# Editing a nanobody against a bacterial toxin

The starting design was a nanobody that laid its CDR3 loop along a strand of the target, a bacterial toxin, while CDR2 met the target's C-terminal tail.

Target sequence: MIYRANKPEEAIKSQINKEKHGIDFVDAQNLWRDENALIIPANIVDEEIRYALISKFQNKCYIAIFTLRSDIYRIISVRRCRKNEEKNYEKDNGPRV

Starting design: DVQLVESGGGLVQAGGSLRLSCAASGFTFSSRAMYWGRQAPGKGREWVSGINRNSDRTAYASSVKGRFTISRDNAKNTLYLQMNNLKPEDTALYYCVKPRHRTVAVELFLILPSYWGQGTQVTVSS

The two are predicted to dock like this:
């Protein structure tokens, strides 16, 4: 399931993200349209597993932190990529055990 | 638009061999890692094998390592699975899988959105 920002508290978080990083969660949904985007495990925060999506939108690299619950993606934050994150996007990432 | 069509399944006795094929279309096959998954009767889906775009990296579930070989022909947009020394526990519906997004984390293959074919049945009799 692709991200849905239906709840008021998500709208507040989205607006804070736009003010801080220049992109809201509505526009950040476009990051999932990049089929070359890379998803990797990030960190566990407060017993919740978080993932990172490294993706490009309008020729800019972004990293979105999100969680998975009941087949729903919940965006936590989105910002521009750092150099090492953009290098990961450019790598040939194949299967690893 | 993405289409994955598996073939090559069938009934085989234990110890036998089968080669599965997957014809892929609707995307640039040569630019993507590809995977095999399976689902045994009464069980959930499981990951079987994966291969990167140029075949220099492959990975296998421990239950099939040494017996199964994944390969691809990018000129024919075709993914293969050579299955040797088949066992009754290999009985399953086998699927060609293209994740919607790239990932290297095996644990994510079953929970992230992916394109799955309709599957080809492999039945191994004792």
């Amino acid at each position: 399931m692709i991200y849905r920002a239906n709840k008021p508290e998500e709208a507040i978080k989205s607006q804070i993200n736009k003010e801080k990083h220049g992109i809201d969660f509505v526009d950040a949904q476009n990051l999932w349209r990049d089929e070359n985007a890379l998803i990797i495990p990030a960190n566990i925060v407060d017993e919740e597993i978080r993932y990172a999506l490294i993706s490009k939108f309008q020729n800019k690299c972004y990293i979105a932190i999100f969680t998975l619950r009941s087949d729903i993606y919940r965006i936590i934050s989105v910002r521009r990529c750092r150099k090492n994150e953009e290098k990961n996007y450019e790598k040939d990432n194949g299967p690893r055990v | 638009d993405v289409q994955l069509v598996e073939s090559g399944g069938g009934l085989v006795q234990a110890g036998g061999s089968l080669r599965l094929s997957c014809a892929a279309s609707g995307f640039t096959f040569s630019s993507r890692a590809m995977y095999w998954g399976r689902q045994a009767p009464g069980k959930g889906r499981e990951w079987v094998s994966g291969i990167n775009r140029n075949s220099d990296r492959t990975a296998y579930a421990s239950s099939v390592k040494g017996r199964f070989t994944i390969s691809r022909d990018n000129a024919k947009n075709t993914l293969y699975l050579q299955m040797n020394n088949l066992k009754p526990e290999d009985t399953a519906l086998y699927y060609c899988v293209k994740p919607r997004h790239r990932t290297v984390a095996v644990e994510l293959f079953l929970i992230l959105p992916s394109y799955w074919g309709q599957g080809t049945q492999v039945t191994v009799s004792s």

Every structure and binding outcome here was computed, not measured. Numbering is sequential along each chain rather than by an antibody scheme, and residues are the binder's unless marked as the target's. Each variant was built on, and compared with, the best design so far: the working design.

## R102L and L112M

In CDR3, R102 hydrogen-bonded to the backbone of target N36, Y89 and K91, and L112 rested on target I39. Computationally, this variant bound far less favorably than the working design. No reliable pose emerged, perhaps because leucine cannot supply arginine's side-chain hydrogen bonds.

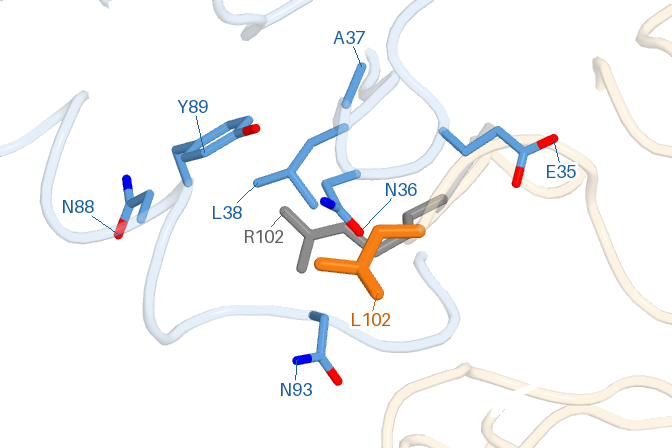
R102L near target N36, L38 and Y89, with the old side chain gray, the new one orange and target residues blue. The close-ups each come from a single predicted structure, whose polar contacts are dashed; only those that persist from model to model count as bonds in the text.

## I51V, R53L and L112M

In CDR2, I51 grazed target P95 and R53 formed a salt bridge with target D92; L112 lay against target I39. These edits would probably compromise binding severely. V51 and M112 kept their contacts, whereas L53 held target D92 without the charge pairing, a plausible cost.

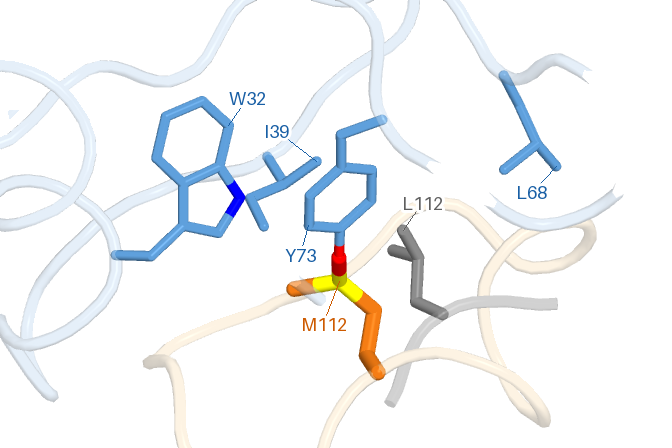
L112M beside target W32, I39 and Y73.

## G50F, H101T and E107L

G50 brushed target P95, H101 lay against target W32, A37 and I39, and E107 had no lasting partner. The combination likely disfavored complex formation strongly. It yielded no dependable pose; crowding at 50 or losing the ring at 101 might explain why.

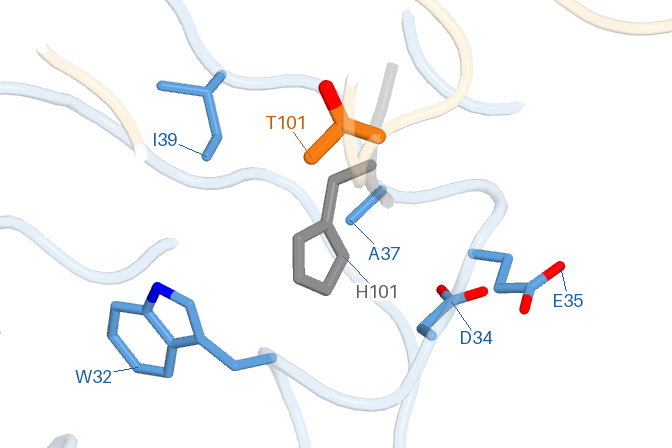
H101T near target W32, A37 and I39.

## R32K, H101Y and V104S

R32, in CDR1, and H101 hydrogen-bonded to the backbone of target E35 and W32, respectively; V104 touched target N93 and R96. Relative to the working design, these edits seemed to favor complex formation in the model, and were carried forward.

K32 and Y101 preserved the old contacts, S104 made a backbone hydrogen bond with target R96, and R100 gained one to target W32. Tyrosine's larger ring may suit the largely nonpolar patch around target I39, though no edit was tested alone.

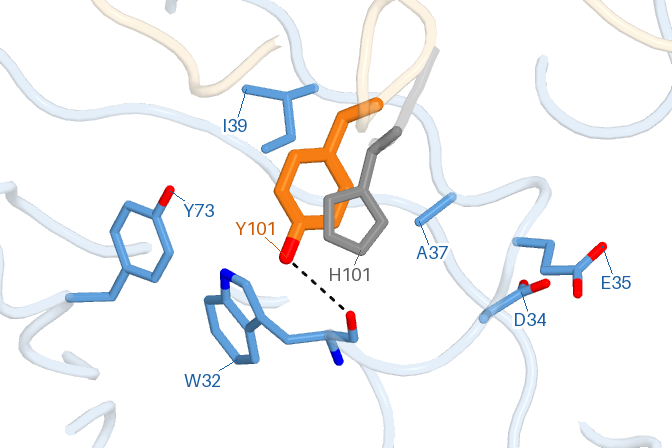
H101Y beside target W32, A37 and I39.

## N52Y and L108I

N52 hydrogen-bonded to target D92, and L108 nestled against target I39, I40 and Y51. This pair was predicted to be highly unfavorable to binding. Y52 spread along the tail but lost the bond to target D92, while I108 retained only target Y51. Branching nearer the backbone may have fitted that surface poorly.

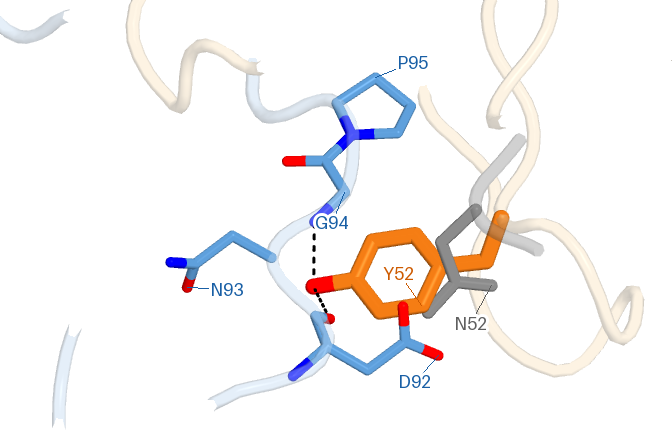
N52Y along target D92, N93, G94 and P95.

## R57D, Y101P and S104V

R57 touched target G94, Y101 covered target W32, A37 and I39, and S104 bonded to target R96. Carrying these edits, the binder formed a much weaker predicted interaction, with no trustworthy pose. Valine had already been accommodated at 104, so suspicion fell on proline distorting CDR3 or aspartate repelling target D92.

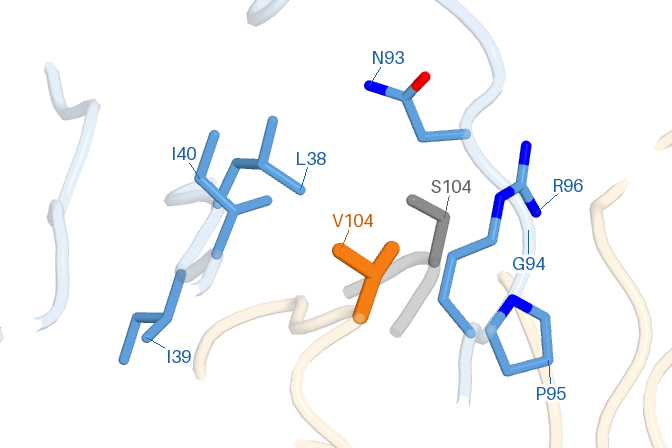
S104V near target I39, N93 and R96.

## Y35A, Y101K and V106A

Y35 leaned on target P95, Y101 sat on the patch around target W32, and V106 skimmed target R96 and V97. Computationally, the variant bound far worse than the working design. A35 lost its partner and K101 lost target A37, although A106 gained a backbone bond to target R96. Removing the aromatic rings probably sacrificed useful packing.

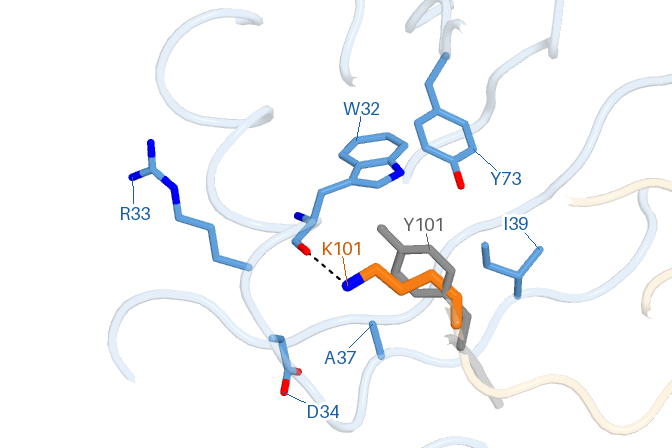
Y101K beside target W32, A37 and I39.

## R100P and T103I

R100 and T103 hydrogen-bonded to the backbone of target W32 and I39, respectively. With these edits, binding would probably improve, so both entered the working design.

The new side chains made only glancing contacts, but S104 gained a backbone bond with target I39, and P113 settled against target D71 and Y73. Proline restricts backbone motion and isoleucine favors extended strands, so the benefit may have come from loop shape.

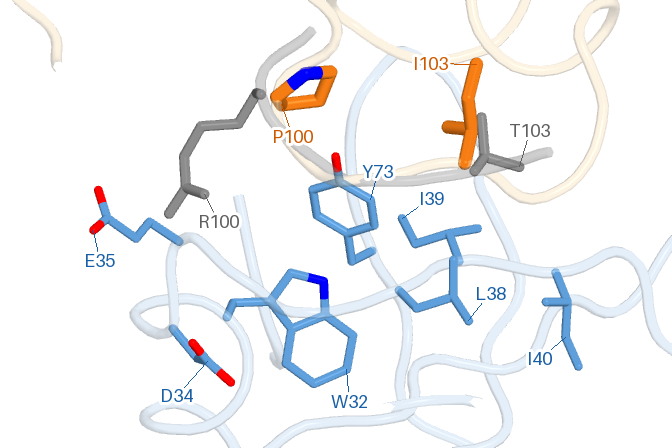
T103I and R100P near target W32, L38, I39 and Y73.

## D56S and I111K

D56 lay near the like-charged target D92, and I111 grazed target Y51 and L68. The pair likely disfavored complex formation heavily. The pose shifted: S56 bonded to the backbone of target K91, K111 found no stable partner, and K32 lost a salt bridge with target E35. A charge beside nonpolar surface may have outweighed any relief from repulsion.

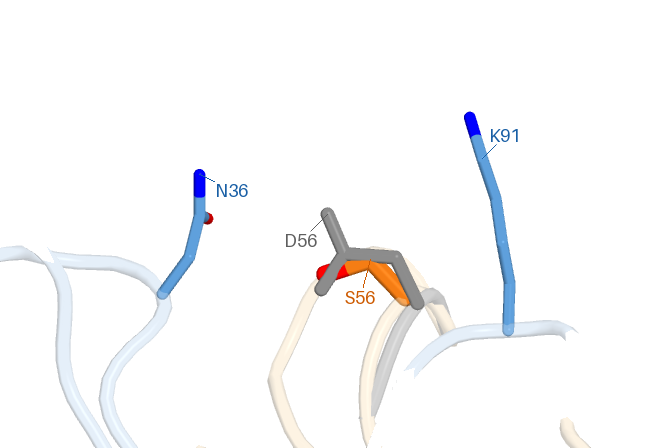
D56S near target N36 and K91, with the old binder laid onto the new pose.

## I51D, R57W and R102P

I51 and R57 touched the tail, while R102 paired its backbone with target A37 and I39. Relative to the working design, the edits seemed to disfavor the modelled complex greatly. No convincing pose remained. Proline lacks the amide hydrogen used in strand pairing, though either CDR2 edit could also have hurt.

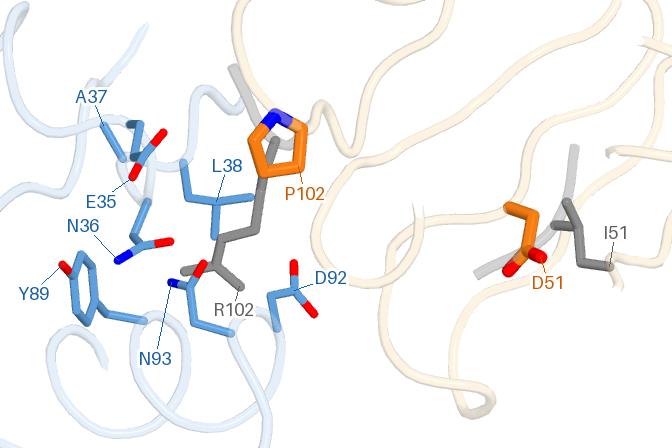
R102P and I51D, with target N36, A37, Y89 and D92.

## I51Y, A105S and V106I

I51 brushed target P95, A105 touched target P41, and V106 contacted target P95 and R96. In the prediction, these edits appeared favorable to binding, and all were kept.

S105 lay against target R96, while I106 kept its backbone bond there and reached target V97. The binder's Y51 made no steady contact, but framework W47 gained target P95, and N52 traded target D92 for N93 and G94. A better-seated tail might explain the gain.

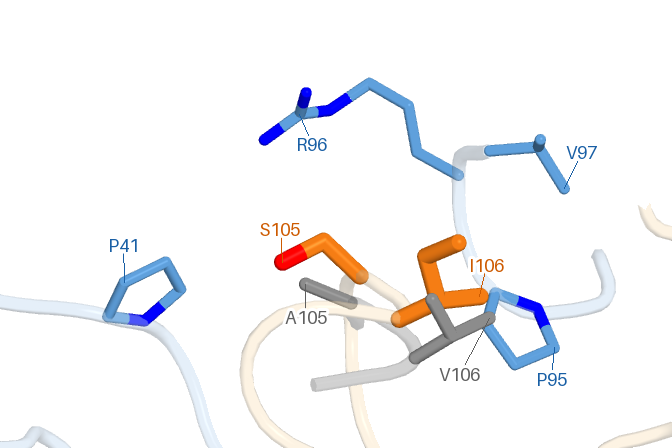
V106I and A105S near target P41, P95, R96 and V97.

## Y101R, S105L and I106T

Y101 covered target W32, D34, A37 and I39; S105 and I106 held target R96 and V97. Carrying these edits, the binder was expected to interact far more weakly, and could not be placed reliably. Losing the ring, adding bulk at 105 or making 106 polar could each have contributed.

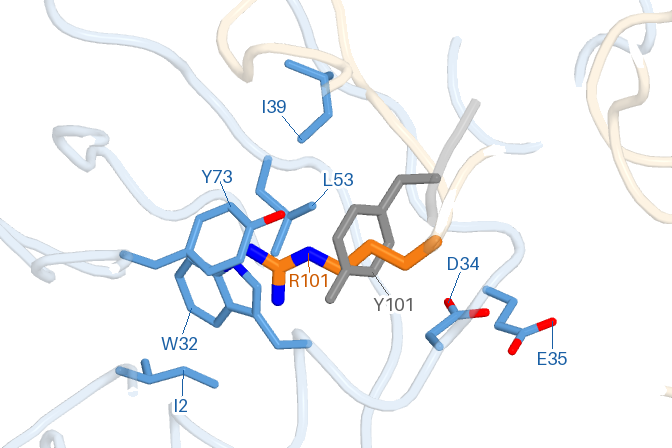
Y101R near target W32, D34 and I39, with the variant laid onto the earlier design's pose.

## K32Y, R53Y and L108V

K32 and R53 formed salt bridges with target E35 and D92, and L108 contacted target I39, I40, P41 and Y51. Computationally, this variant bound much less favorably. The tyrosines touched the acidic residues but could not complement their charge, and the shorter V108 lost target I40 and P41. Both effects plausibly mattered.

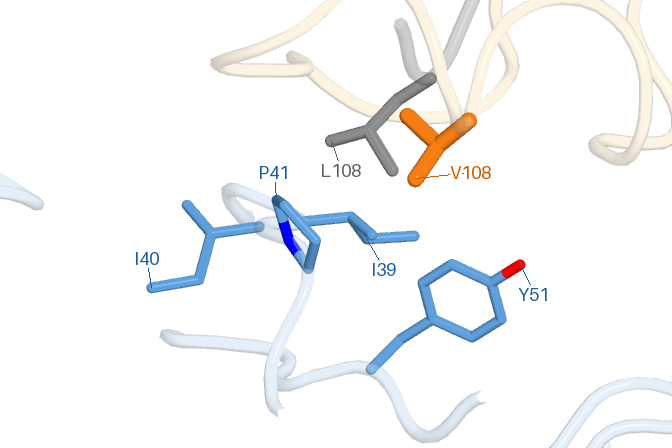
L108V against target I39, I40, P41 and Y51.

## G50P and R57F

G50 skimmed target P95, and R57 now touched target D92 and hydrogen-bonded to target N93 and G94. These edits would probably impair binding severely. P50 had no steady partner, F57 merely rested on target G94, and W47 and N52 lost tail contacts, suggesting that the tail's polar network had loosened.

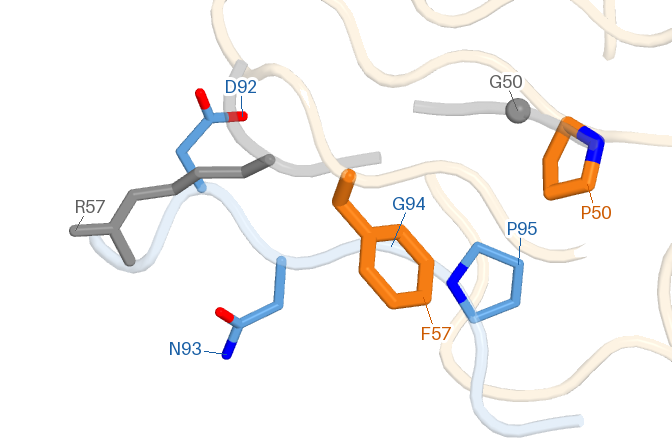
R57F and G50P near target D92, N93, G94 and P95.

## R57T, R102S and P113N

R57 held the tail, R102 bonded to target N36, Y89 and K91, and P113 touched target D71. This set likely disfavored complex formation strongly. T57 only touched target N93, and N113 lost contact. S102 kept the strand pairing and bonded to target D92, but lost arginine's other bonds, suggesting that reach mattered.

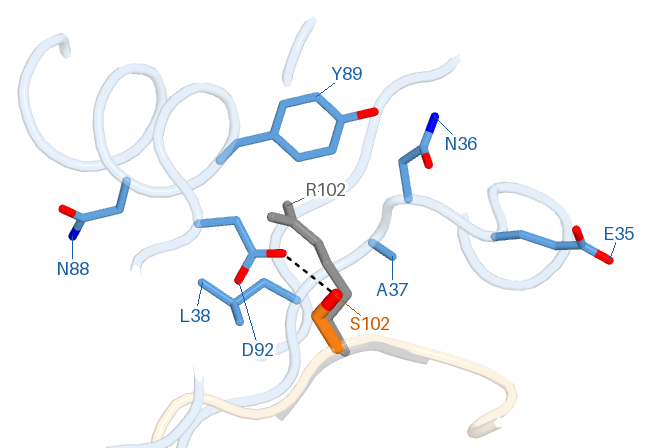
R102S near target N36, A37, Y89 and D92.

## N54A, S105A and I111T

N54, S105 and I111 rested on target D92, R96 and Y51, respectively. Relative to the working design, these edits seemed to leave predicted complex formation about unchanged, and were not kept. The alanines made only light contact and T111 retained target Y51, suggesting some tolerance at these positions.

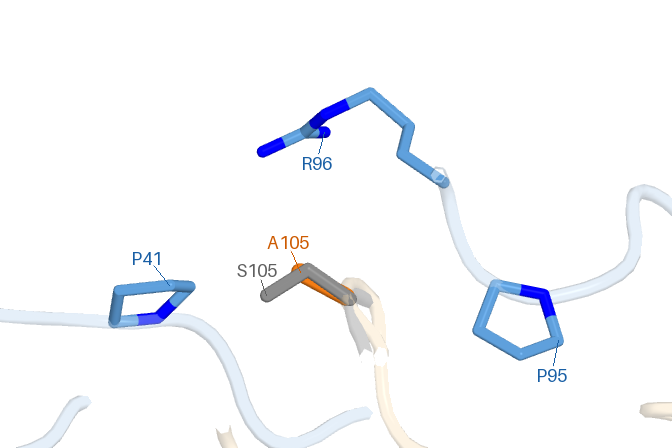
S105A near target P41, P95 and R96.

## The final design and what the predictions favor

The best design carried R32K, I51Y, R100P, H101Y, T103I, V104S, A105S and V106I. It had a confidently modelled interface and was predicted to bind far better than the start.

Final design: DVQLVESGGGLVQAGGSLRLSCAASGFTFSSKAMYWGRQAPGKGREWVSGYNRNSDRTAYASSVKGRFTISRDNAKNTLYLQMNNLKPEDTALYYCVKPPYRISSIELFLILPSYWGQGTQVTVSS

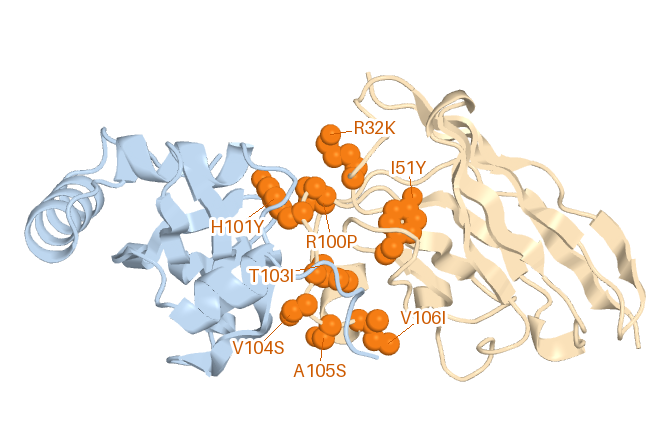
The whole final complex, with the target pale blue, the binder pale orange and side chains that differ from the start as orange spheres.

Because edits came in groups, preferences at single positions remain inferences. The predictions favor a CDR3 whose backbone at 102, 104 and 106 pairs with target A37, I39 and R96. They favor an aromatic ring at 101 over target W32 and I39, arginine at 102 reaching target N36, Y89 and K91, small residues at 104 and 105, and leucines at 108 and 112 against target I39.

Around that core, they favor positive side chains at 32 and 53 facing target E35 and D92, hydrogen bonding to the tail from N52 and R57, and aromatic support for target P95 from Y35 and W47. Variants fared poorly in the models when they replaced G50, put proline at 101 or 102, placed a positive charge at 101 or 111, or gave up the arginines at 53, 57 or 102.